Notes on an antibody interface with a DUF503 domain-containing protein

One glutamate gives this site its character. It lies in a strand of the target, followed directly by valine and leucine, so a binder meets a negative charge and greasy side chains side by side. The target is a DUF503 domain-containing protein from Thermanaerovibrio, and the binder is an antibody Fv, a heavy and a light variable domain. All structures and outcomes here are computed; no experiment has tested them.

Target sequence: MTARGWIGYLKVDLLSSSFQTLKDRRSWIRSTLDQARGKFNVSVGDLSPDGAVTRVTLCFALAGSSSSDVEGRLGSLRSLVSRMAEDHGLEVLDFWEEVLCDDDI
Starting design, heavy and light chains: VH: EVQLVQSGAEVKKPGSSVKVSCKASGYNFSISLMHWVRQAPGQGLEWIGYIIPLDGETKYAQKFQGRVTLTSDKSTSTAYMELSSLRSEDTAVYYCARKYEGGMYLDVWGQGTTVTVSS VL: DIQMTQSPSSLSASVGDRVTITCRASEHIHNFLSWYQQKPGKVPKLLIYNADNLAEGVPSRFSGSGSGTDFTLTISSLQPEDVATYYCQHLQLSYSTFGQGTRLEIK

A model of the two together, with the target as the first chain:
């Protein structure tokens, strides 16, 4: 049986009324992305570099050896983002995710 | 303590409109999404839509598109649902419910507002 | 749009019974599934979020499980105060829907 690789993707939309400046927003984003990389060994992206002070969109990607491993790590990642958001008074507007086997690419 | 307190019962005639209020307290109203859900007598829960108070963005279920308008007033921490062109099948209890800011679920519900549409 | 189908539509059970209610999503929704309890004449109350997390103040006899498309709410030992209708819900920014509900009664 040929080994199968799995890919996980998560996109998160957030709303804030708490950032006073784009600098404050950038600092929060950096901290959140750094923690995600450190704790979950994921690739990270800021999809809203020119966004308003009130909106943040982040994405994350990871590879795993099974769908359950990828689903579990995405769940843990969602929990991290929710905690980071709550700690700074942000609202998680949406989570969008997808789990793909390499056969599906 | 997080609370959602809704306006009182309404009796309306077919073809008219109703506006239900939902006053929030105990949390940051402006960034937390407010959802609206209704329940006809003896029936299940039916999602109507939401509003984001910070910027007024709304989303409506297809069934209500064109008849429902969701608004809010940040200065009074109050959300409003207006339903127009009322019909007898719009007779229901209407709830407001807050989305938890860190999750994808409704954690606090208002007490409900009974709207009766009859001729 | 995603459809949520609950089974059974209604059931009767005895105090102390293990009760299982299921919810099936028409599409993969990961663990974005919550359960609500609505006692007669009362407003809905959150029981379970993210498929298997117990909401604050909910008795430990309630539990949730599942991911993807198939989800289960379990009451390990039915109590008289558990007479209610139970709803599952999927909620995301683009769409929300409830299951049709499961009415639970005591025999």
């Amino acid at each position: 049986m040929t080994a199968r690789g799995w890919i996980g993707y998560l996109k998160v939309d957030l709303l804030s009324s708490s950032f006073q400046t784009l600098k404050d927003r950038r600092s929060w984003i950096r901290s959140t992305l750094d923690q995600a990389r450190g704790k979950f060994n994921v690739s990270v992206g800021d999809l809203s570099p020119d966004g308003a002070v009130t909106r943040v969109t982040l994405c994350f990607a990871l590879a795993g050896s099974s769908s359950s491993d990828v689903e579990g790590r995405l769940g843990s990642l969602r929990s991290l983002v929710s905690r980071m958001a709550e700690d700074h008074g942000l609202e998680v507007l949406d989570f969008w995710e997808e789990v793909l086997c390499d056969d599906d690419i | 303590e997080v609370q959602l307190v809704q306006s009182g019962a309404e009796v309306k005639k077919p073809g008219s409109s109703v506006k239900v209020s939902c006053k929030a307290s105990g949390y940051n109203f402006s960034i937390s999404l407010m959802h609206w859900v209704r329940q006809a007598p003896g029936q299940g829960l039916e999602w109507i839509g939401y509003i984001i108070p910070l910027d007024g963005e709304t989303k409506y279920a297809q069934k209500f598109q064109g008849r429902v308008t969701l608004t809010s007033d940040k200065s009074t921490s109050t959300a409003y649902m207006e339903l127009s062109s009322l019909r007898s099948e719009d007779t229901a209890v209407y709830y407001c419910a807050r989305k938890y800011e860190g999750g994808m679920y409704l954690d606090v519900w208002g007490q409900g507002t009974t709207v009766t549409v009859s001729s | 749009d995603i459809q949520m189908t609950q089974s059974p539509s209604s059931l009767s059970a005895s105090v102390g019974d293990r009760v299982t209610i299921t919810c099936r999503a028409s599409e993969h929704i990961h663990n974005f599934l919550s359960w609500y309890q609505q006692k007669p004449g009362k407003v809905p109350k959150l029981l379970i979020y993210n498929a298997d997390n117990l909401a604050e103040g909910v008795p430990s006899r309630f539990s949730g499980s599942g991911s993807g498309t198939d989800f289960t709410l379990t009451i390990s030992s039915l109590q008289p105060e558990d007479v209610a209708t139970y709803y599952c819900q999927h909620l995301q920014l683009s769409y929300s829907t409830f299951g049709q509900g499961t009415r639970l009664e005591i025999k």

Residues are numbered sequentially along each chain. The prefixes H: and L: mark the binder's heavy and light chains; a residue without a prefix belongs to the target.

The glutamate is Glu91. In the starting design H:Lys99 forms a salt bridge with it, while H:Ile31, H:Leu33 and H:Glu101 pack against it. Nearby, H:Asp55 and H:Glu57 pair with Arg55, and H:Tyr100 hydrogen-bonds to Glu86 on a helix. The light chain covers the other side: L:His30 bonds to Glu97, L:Asn31 to Arg78, and L:Phe32 packs on Arg78, Phe95 and Glu97. Each variant below is compared with the incumbent, the best design so far.

The first variant carries H:E101P in CDR-H3 and L:L93R in CDR-L3, and it is predicted to strengthen binding. H:Glu101 packs on Glu91 and shares a backbone-to-backbone hydrogen bond with Val92; proline keeps only that bond. L:Leu93 packs on Leu93 and Asp94, and arginine still does, while adding a salt bridge with Asp13. It also comes close to Arg55, a like charge. Losing one acid beside Glu91 and gaining a partner for Asp13 may both help, but the two effects are not separated. Both replacements carry forward.

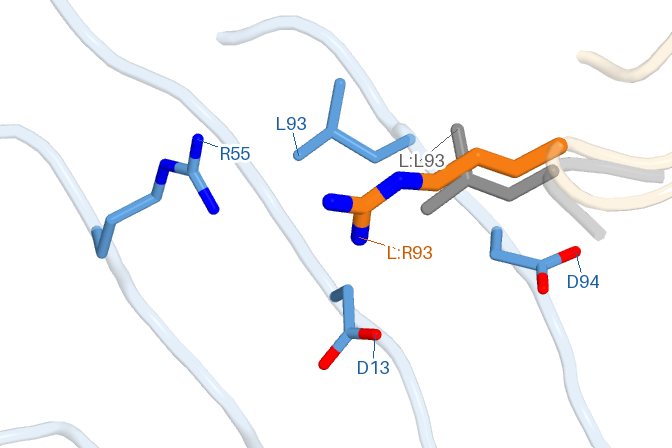
Close-up of L:L93R with target residues Asp13, Arg55, Leu93 and Asp94; the old side chain is gray, the new one orange and the target's residues blue. In every panel, a dashed line is a polar contact in that particular model; a bond that most other predictions lack is treated as absent in the text.

The next variant combines H:I31R in CDR-H1 with H:G102T in CDR-H3, and predicted affinity stays about the same. H:Ile31 packs on Leu15, Ser17, Leu90 and Glu91; arginine makes only slight contact with Ser17, Gly89 and Glu91. H:Thr102 keeps glycine's backbone hydrogen bond to Ser82 and adds packing on Glu86 and Val92. A gain at one position may be offsetting a loss at the other. The incumbent stays.

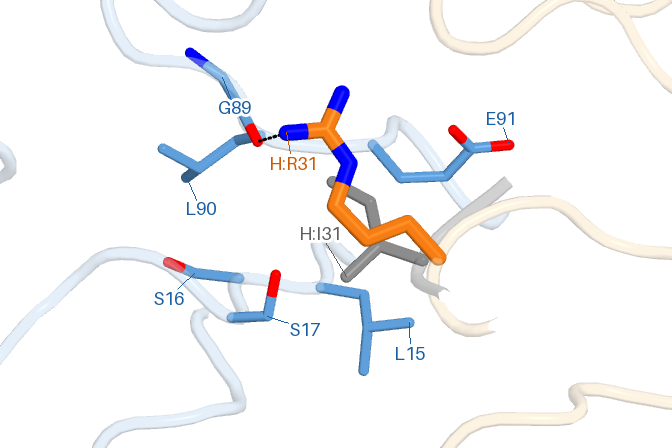
Close-up of H:I31R with target residues Leu15, Ser16, Ser17, Gly89, Leu90 and Glu91.

H:I52F in CDR-H2 and H:Y100R in CDR-H3 come together next, and the predicted effect is strongly negative. In the incumbent H:Ile52 lightly touches Leu15 and Leu93, and H:Tyr100 packs on and hydrogen-bonds to Glu86. In the variant the model cannot place either new side chain reliably, so the contacts do not explain the result or say which replacement matters more. Neither is kept.

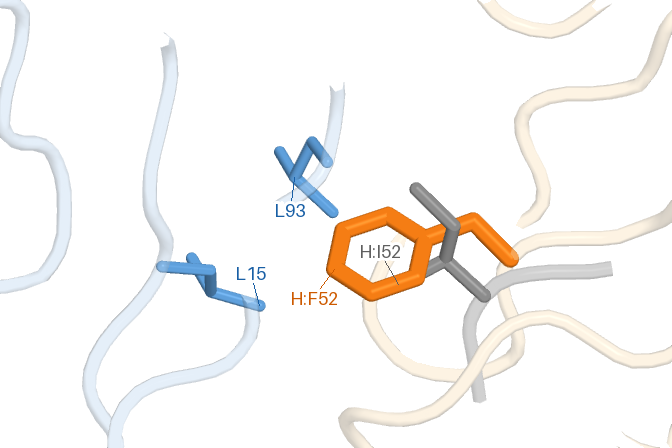
Close-up of H:I52F with target residues Leu15 and Leu93.

Another variant pairs H:L33D in CDR-H1 with H:P101L in CDR-H3, and it is predicted to weaken binding by a wide margin. H:Leu33 packs on Glu91, and H:Pro101 holds the backbone bond to Val92. Again the new side chains have no dependable position. Putting an acid where leucine faces Glu91 plausibly adds repulsion, though the share due to leucine at 101 is unknown. The incumbent is unchanged.

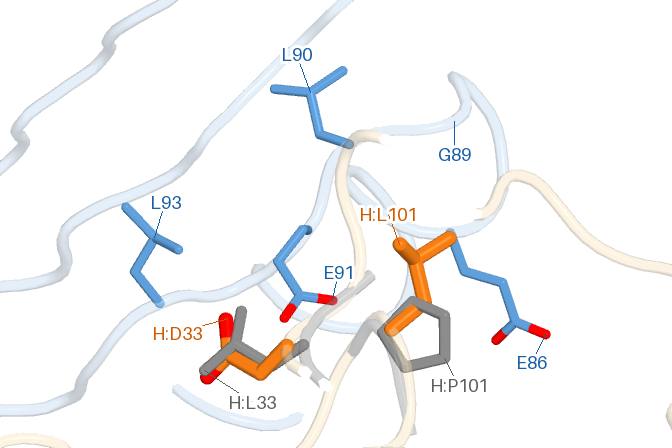
Close-up of H:P101L and H:L33D with target residues Glu86, Gly89, Leu90, Glu91 and Leu93.

Now H:G102T is tried alone, and predicted affinity rises. Glycine offers only its backbone hydrogen bond to Ser82. Threonine retains it, packs on Ser82, Glu86 and Val92, and hydrogen-bonds to Glu86. A small side chain with both a methyl and a hydroxyl suits this mixed patch. Since the same replacement shows no net gain alongside H:I31R, that arginine probably carries a cost. H:Thr102 joins the incumbent.

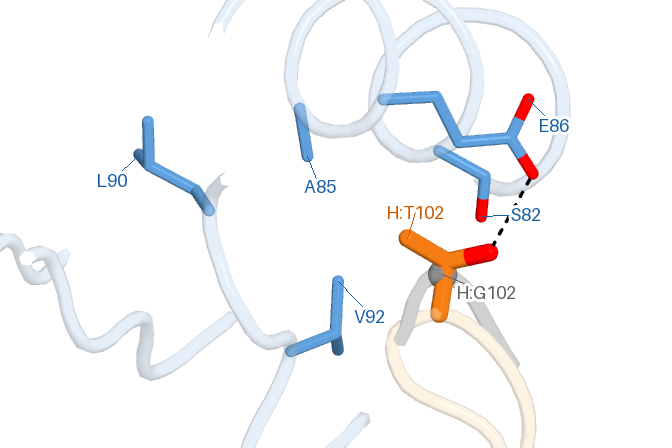
Close-up of H:G102T with target residues Ser82, Ala85, Glu86, Leu90 and Val92.

H:Y100F in CDR-H3 and L:F32I in CDR-L1 are made together, and the pair is predicted to weaken binding. H:Tyr100 has only light contact with Glu86 and Glu91 in this incumbent, and phenylalanine keeps a little of it, at Glu91. The clearer change is on the light chain, where L:Phe32 packs on Arg78, Phe95 and Glu97 but isoleucine only grazes Phe95. The loss of a broad aromatic face is a likely contributor, not a proven one. Both revert.

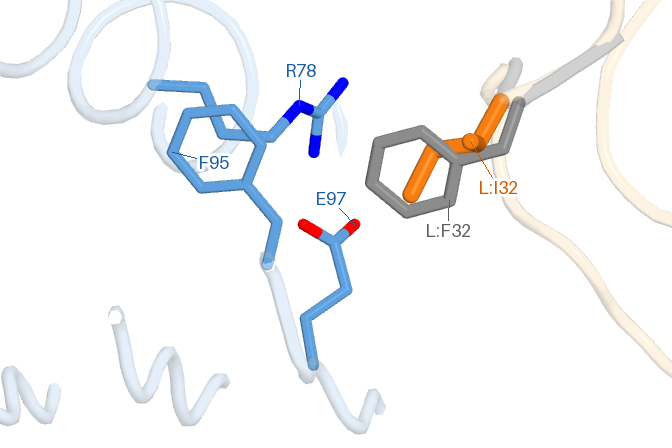
Close-up of L:F32I with target residues Arg78, Phe95 and Glu97.

The following variant holds three replacements, H:S30D in CDR-H1, H:L54R in CDR-H2 and L:R93M in CDR-L3, and its predicted affinity falls steeply. H:Asp30 loses serine's faint touch on Ser17. H:Arg54 still packs on Leu15 but no longer on Thr54. L:Met93 keeps the packing on Leu93 and Asp94 but, being uncharged, gives up the salt bridge with Asp13. That lost charge pair may matter, yet the three effects cannot be divided. None is kept.

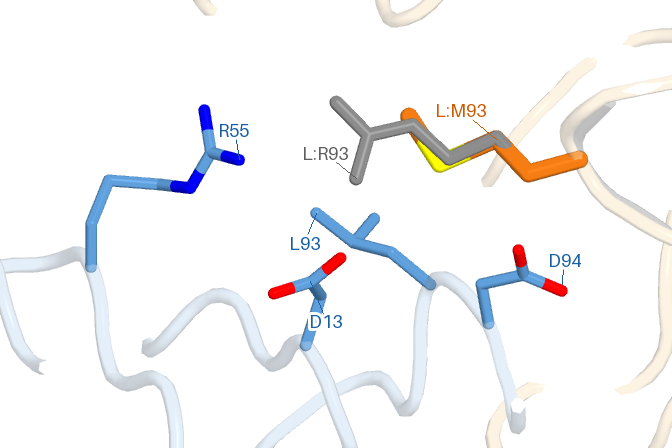
Close-up of L:R93M with target residues Asp13, Arg55, Leu93 and Asp94.

With H:S32G in CDR-H1 and H:K99M in CDR-H3, the predicted effect is strongly negative. H:Ser32 hydrogen-bonds to Glu91, which glycine, without a side chain, only brushes. H:Lys99 forms the salt bridge with Glu91 and a hydrogen bond to the backbone of Val92; methionine has neither, just light contact with Glu91, Val92 and Leu93. The likely reason is that Glu91 is left without its polar and charged partners. The incumbent stands.

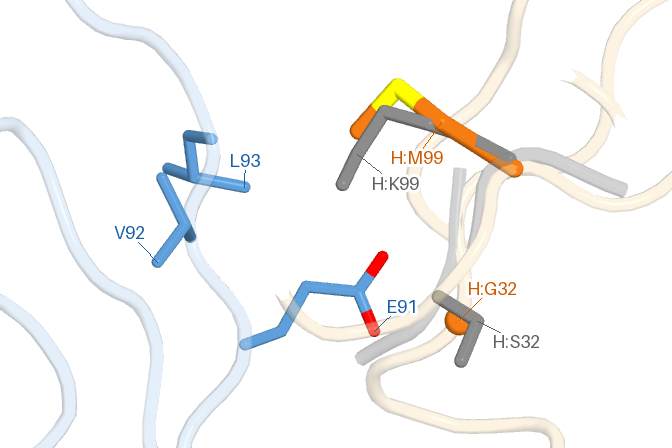
Close-up of H:K99M and H:S32G with target residues Glu91, Val92 and Leu93.

H:I31H in CDR-H1 and H:D55W in CDR-H2 form the next variant, which is predicted to weaken binding. H:His31 still packs on Leu15 and Ser17 but not on Glu91. H:Trp55 trades aspartate's salt bridge with Arg55 for packing on Leu15, Arg55 and Leu93. Elsewhere, H:Lys99 loses its salt bridge with Glu91, a plausible source of the drop. Which replacement causes it remains open, and both are dropped.

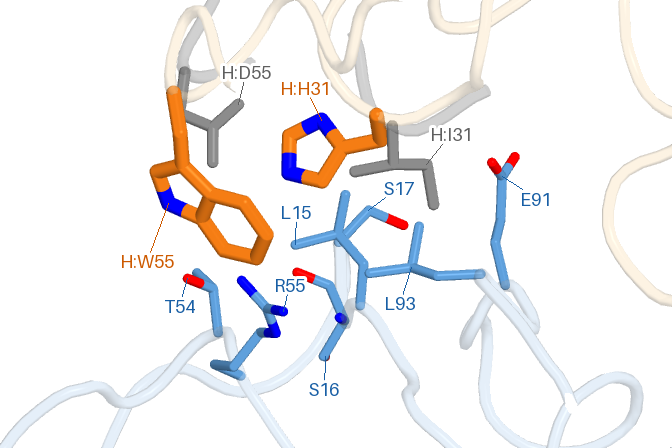
Close-up of H:I31H and H:D55W with target residues Leu15, Ser16, Ser17, Thr54, Arg55, Glu91 and Leu93.

Two lysines arrive together as H:L33K in CDR-H1 and H:T102K in CDR-H3, and predicted affinity falls by a large amount. H:Lys33 hydrogen-bonds to the backbone of Leu93 and packs there, while H:Lys102 gains a salt bridge with Glu86. In exchange, threonine's backbone bond to Ser82 and its packing on Ser82 and Val92 disappear. New polar contacts evidently do not guarantee a predicted gain. The incumbent remains.

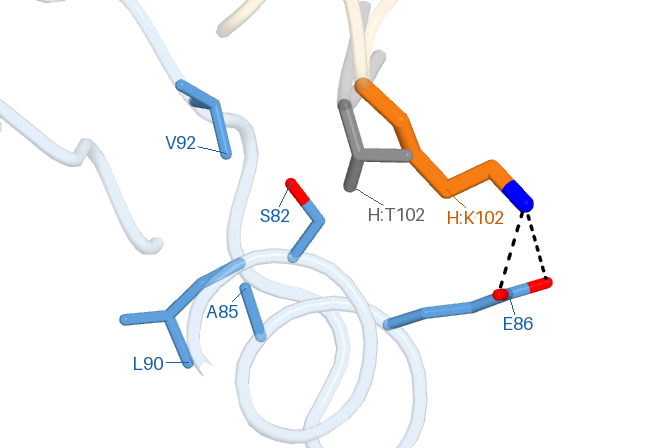
Close-up of H:T102K with target residues Ser82, Ala85, Glu86, Leu90 and Val92.

H:S30N in CDR-H1 is a single replacement, and it leaves predicted affinity about where it was. H:Ser30 barely reaches Ser17, and asparagine has no lasting contact with the target. With so little at stake in either case, a flat result is unsurprising. Serine stays.

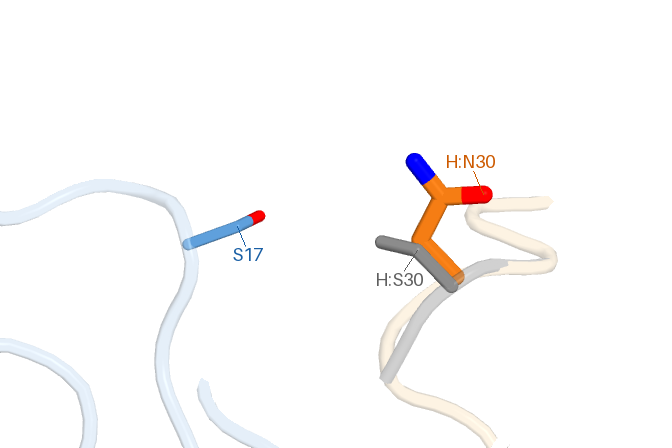
Close-up of H:S30N with target residue Ser17.

The variant with H:L33R in CDR-H1 and H:P101T in CDR-H3 is predicted to weaken binding. H:Arg33 swaps leucine's packing on Glu91 for a hydrogen bond to the backbone of Leu93. H:Thr101 retains the backbone bond to Val92 and also packs on Glu91. Neither contact list shows an obvious fault, so the cause stays uncertain. Neither replacement is carried forward.

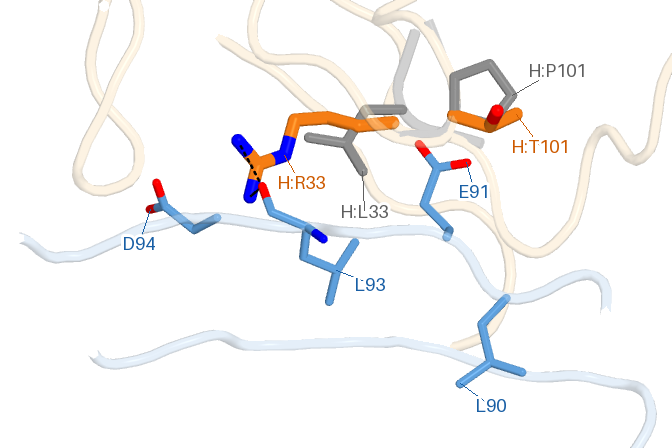
Close-up of H:P101T and H:L33R with target residues Leu90, Glu91, Leu93 and Asp94.

H:I31F in CDR-H1 stands alone, and its predicted effect is negative. Phenylalanine packs on Leu15, Ser16, Ser17 and Thr54, but isoleucine's contact with Glu91 is gone, and so is the salt bridge between H:Lys99 and Glu91. The larger ring may disturb its neighbors more than its extra packing repays. Isoleucine is retained.

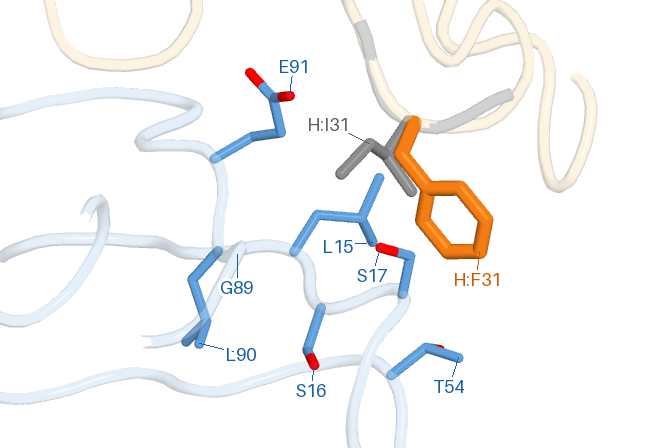
Close-up of H:I31F with target residues Leu15, Ser16, Ser17, Thr54, Gly89, Leu90 and Glu91.

H:D55L in CDR-H2, L:N31D in CDR-L1 and L:S94D in CDR-L3 are combined next, and the variant is predicted to strengthen binding. H:Leu55 packs on Leu15 in place of aspartate's salt bridge with Arg55, and H:Glu57 loses its own bridge to Arg55. L:Asp31 turns asparagine's hydrogen bond to Arg78 into a salt bridge, a sensible match of charges. L:Asp94 makes no steady contact. The gain belongs to the set, and all three join the incumbent.

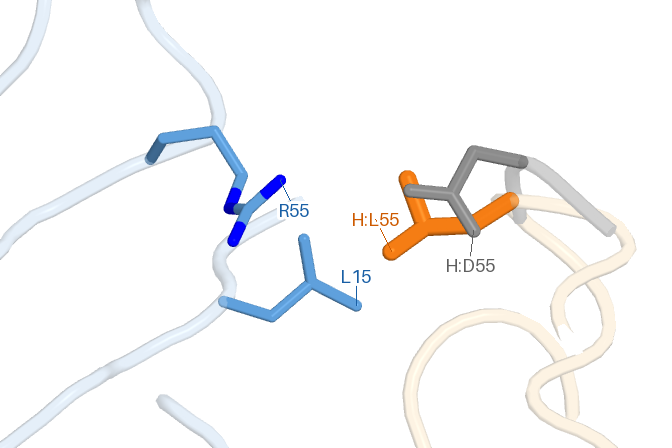
Close-up of H:D55L with target residues Leu15 and Arg55.

A further triple holds H:I31H in CDR-H1, H:T102V in CDR-H3 and L:D31E in CDR-L1, and predicted affinity falls. H:His31 keeps packing on Leu90 and Glu91 and hydrogen-bonds to the backbone of Gly89 and Glu91, but leaves Leu15 and Ser17. H:Val102 preserves the backbone bond to Ser82 and packs well, yet, lacking a hydroxyl, loses the hydrogen bond to Glu86. L:Glu31 still pairs with Arg78. The first two changes are the likelier causes, and the incumbent holds.

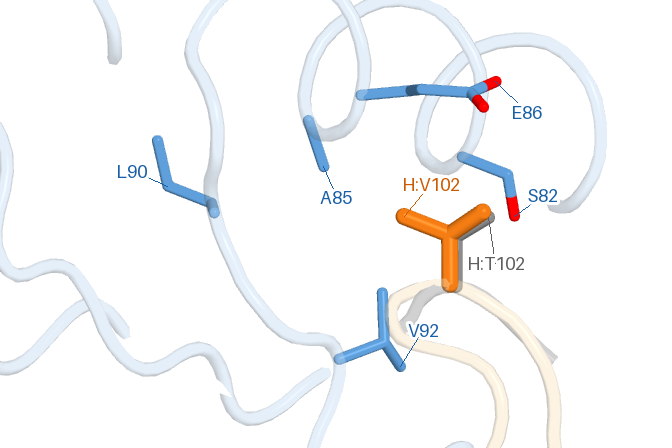
Close-up of H:T102V with target residues Ser82, Ala85, Glu86, Leu90 and Val92.

The best design overall is therefore the incumbent with H:D55L, H:E101P, H:G102T, L:N31D, L:L93R and L:S94D. Its predicted affinity is far above that of the starting design, and its modelled interface is confident.

Final design, heavy and light chains: VH: EVQLVQSGAEVKKPGSSVKVSCKASGYNFSISLMHWVRQAPGQGLEWIGYIIPLLGETKYAQKFQGRVTLTSDKSTSTAYMELSSLRSEDTAVYYCARKYPTGMYLDVWGQGTTVTVSS VL: DIQMTQSPSSLSASVGDRVTITCRASEHIHDFLSWYQQKPGKVPKLLIYNADNLAEGVPSRFSGSGSGTDFTLTISSLQPEDVATYYCQHLQRDYSTFGQGTRLEIK

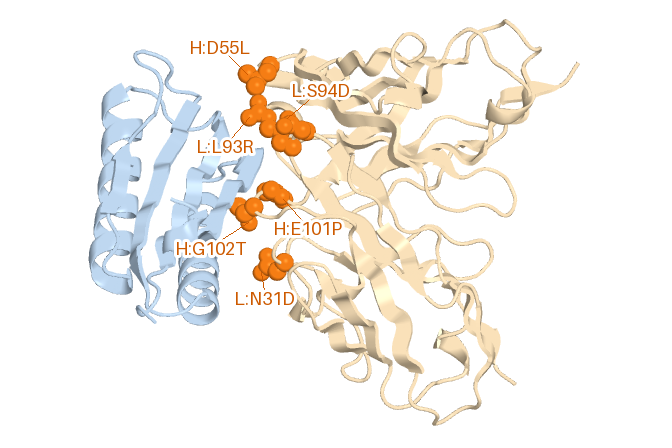
The whole final complex, with the target pale blue, the binder pale orange and the side chains that differ from the start as orange spheres.

What, then, does this target want from a binder? Around Glu91, the predictions favor a positive charge at H:99, a small polar residue at H:32 and a hydrophobic one at H:33. Methionine at 99 and glycine at 32 are tested only together, and aspartate, lysine and arginine at 33 each come with a companion, so these lessons are probable rather than settled. At H:31 isoleucine is favored: phenylalanine alone does worse, and arginine and histidine never help in combination.

Against the helix, threonine at H:102 has the firmest support, because it improves the prediction by itself. Lysine and valine there appear only in weaker combinations. Proline at H:101 sits in the best design, but its own contribution is not isolated.

On the light chain, the predictions favor an aromatic at L:32, an acid at L:31 facing Arg78, and arginine at L:93 facing Asp13, all from combined changes. At H:55, leucine on Leu15 belongs to a winning set, so a salt bridge with Arg55 does not seem essential, though tryptophan there comes in a weaker pair. The things to avoid are an acid facing Glu91, the loss of its lysine partner, and the assumption that each new polar contact pays for the packing it replaces.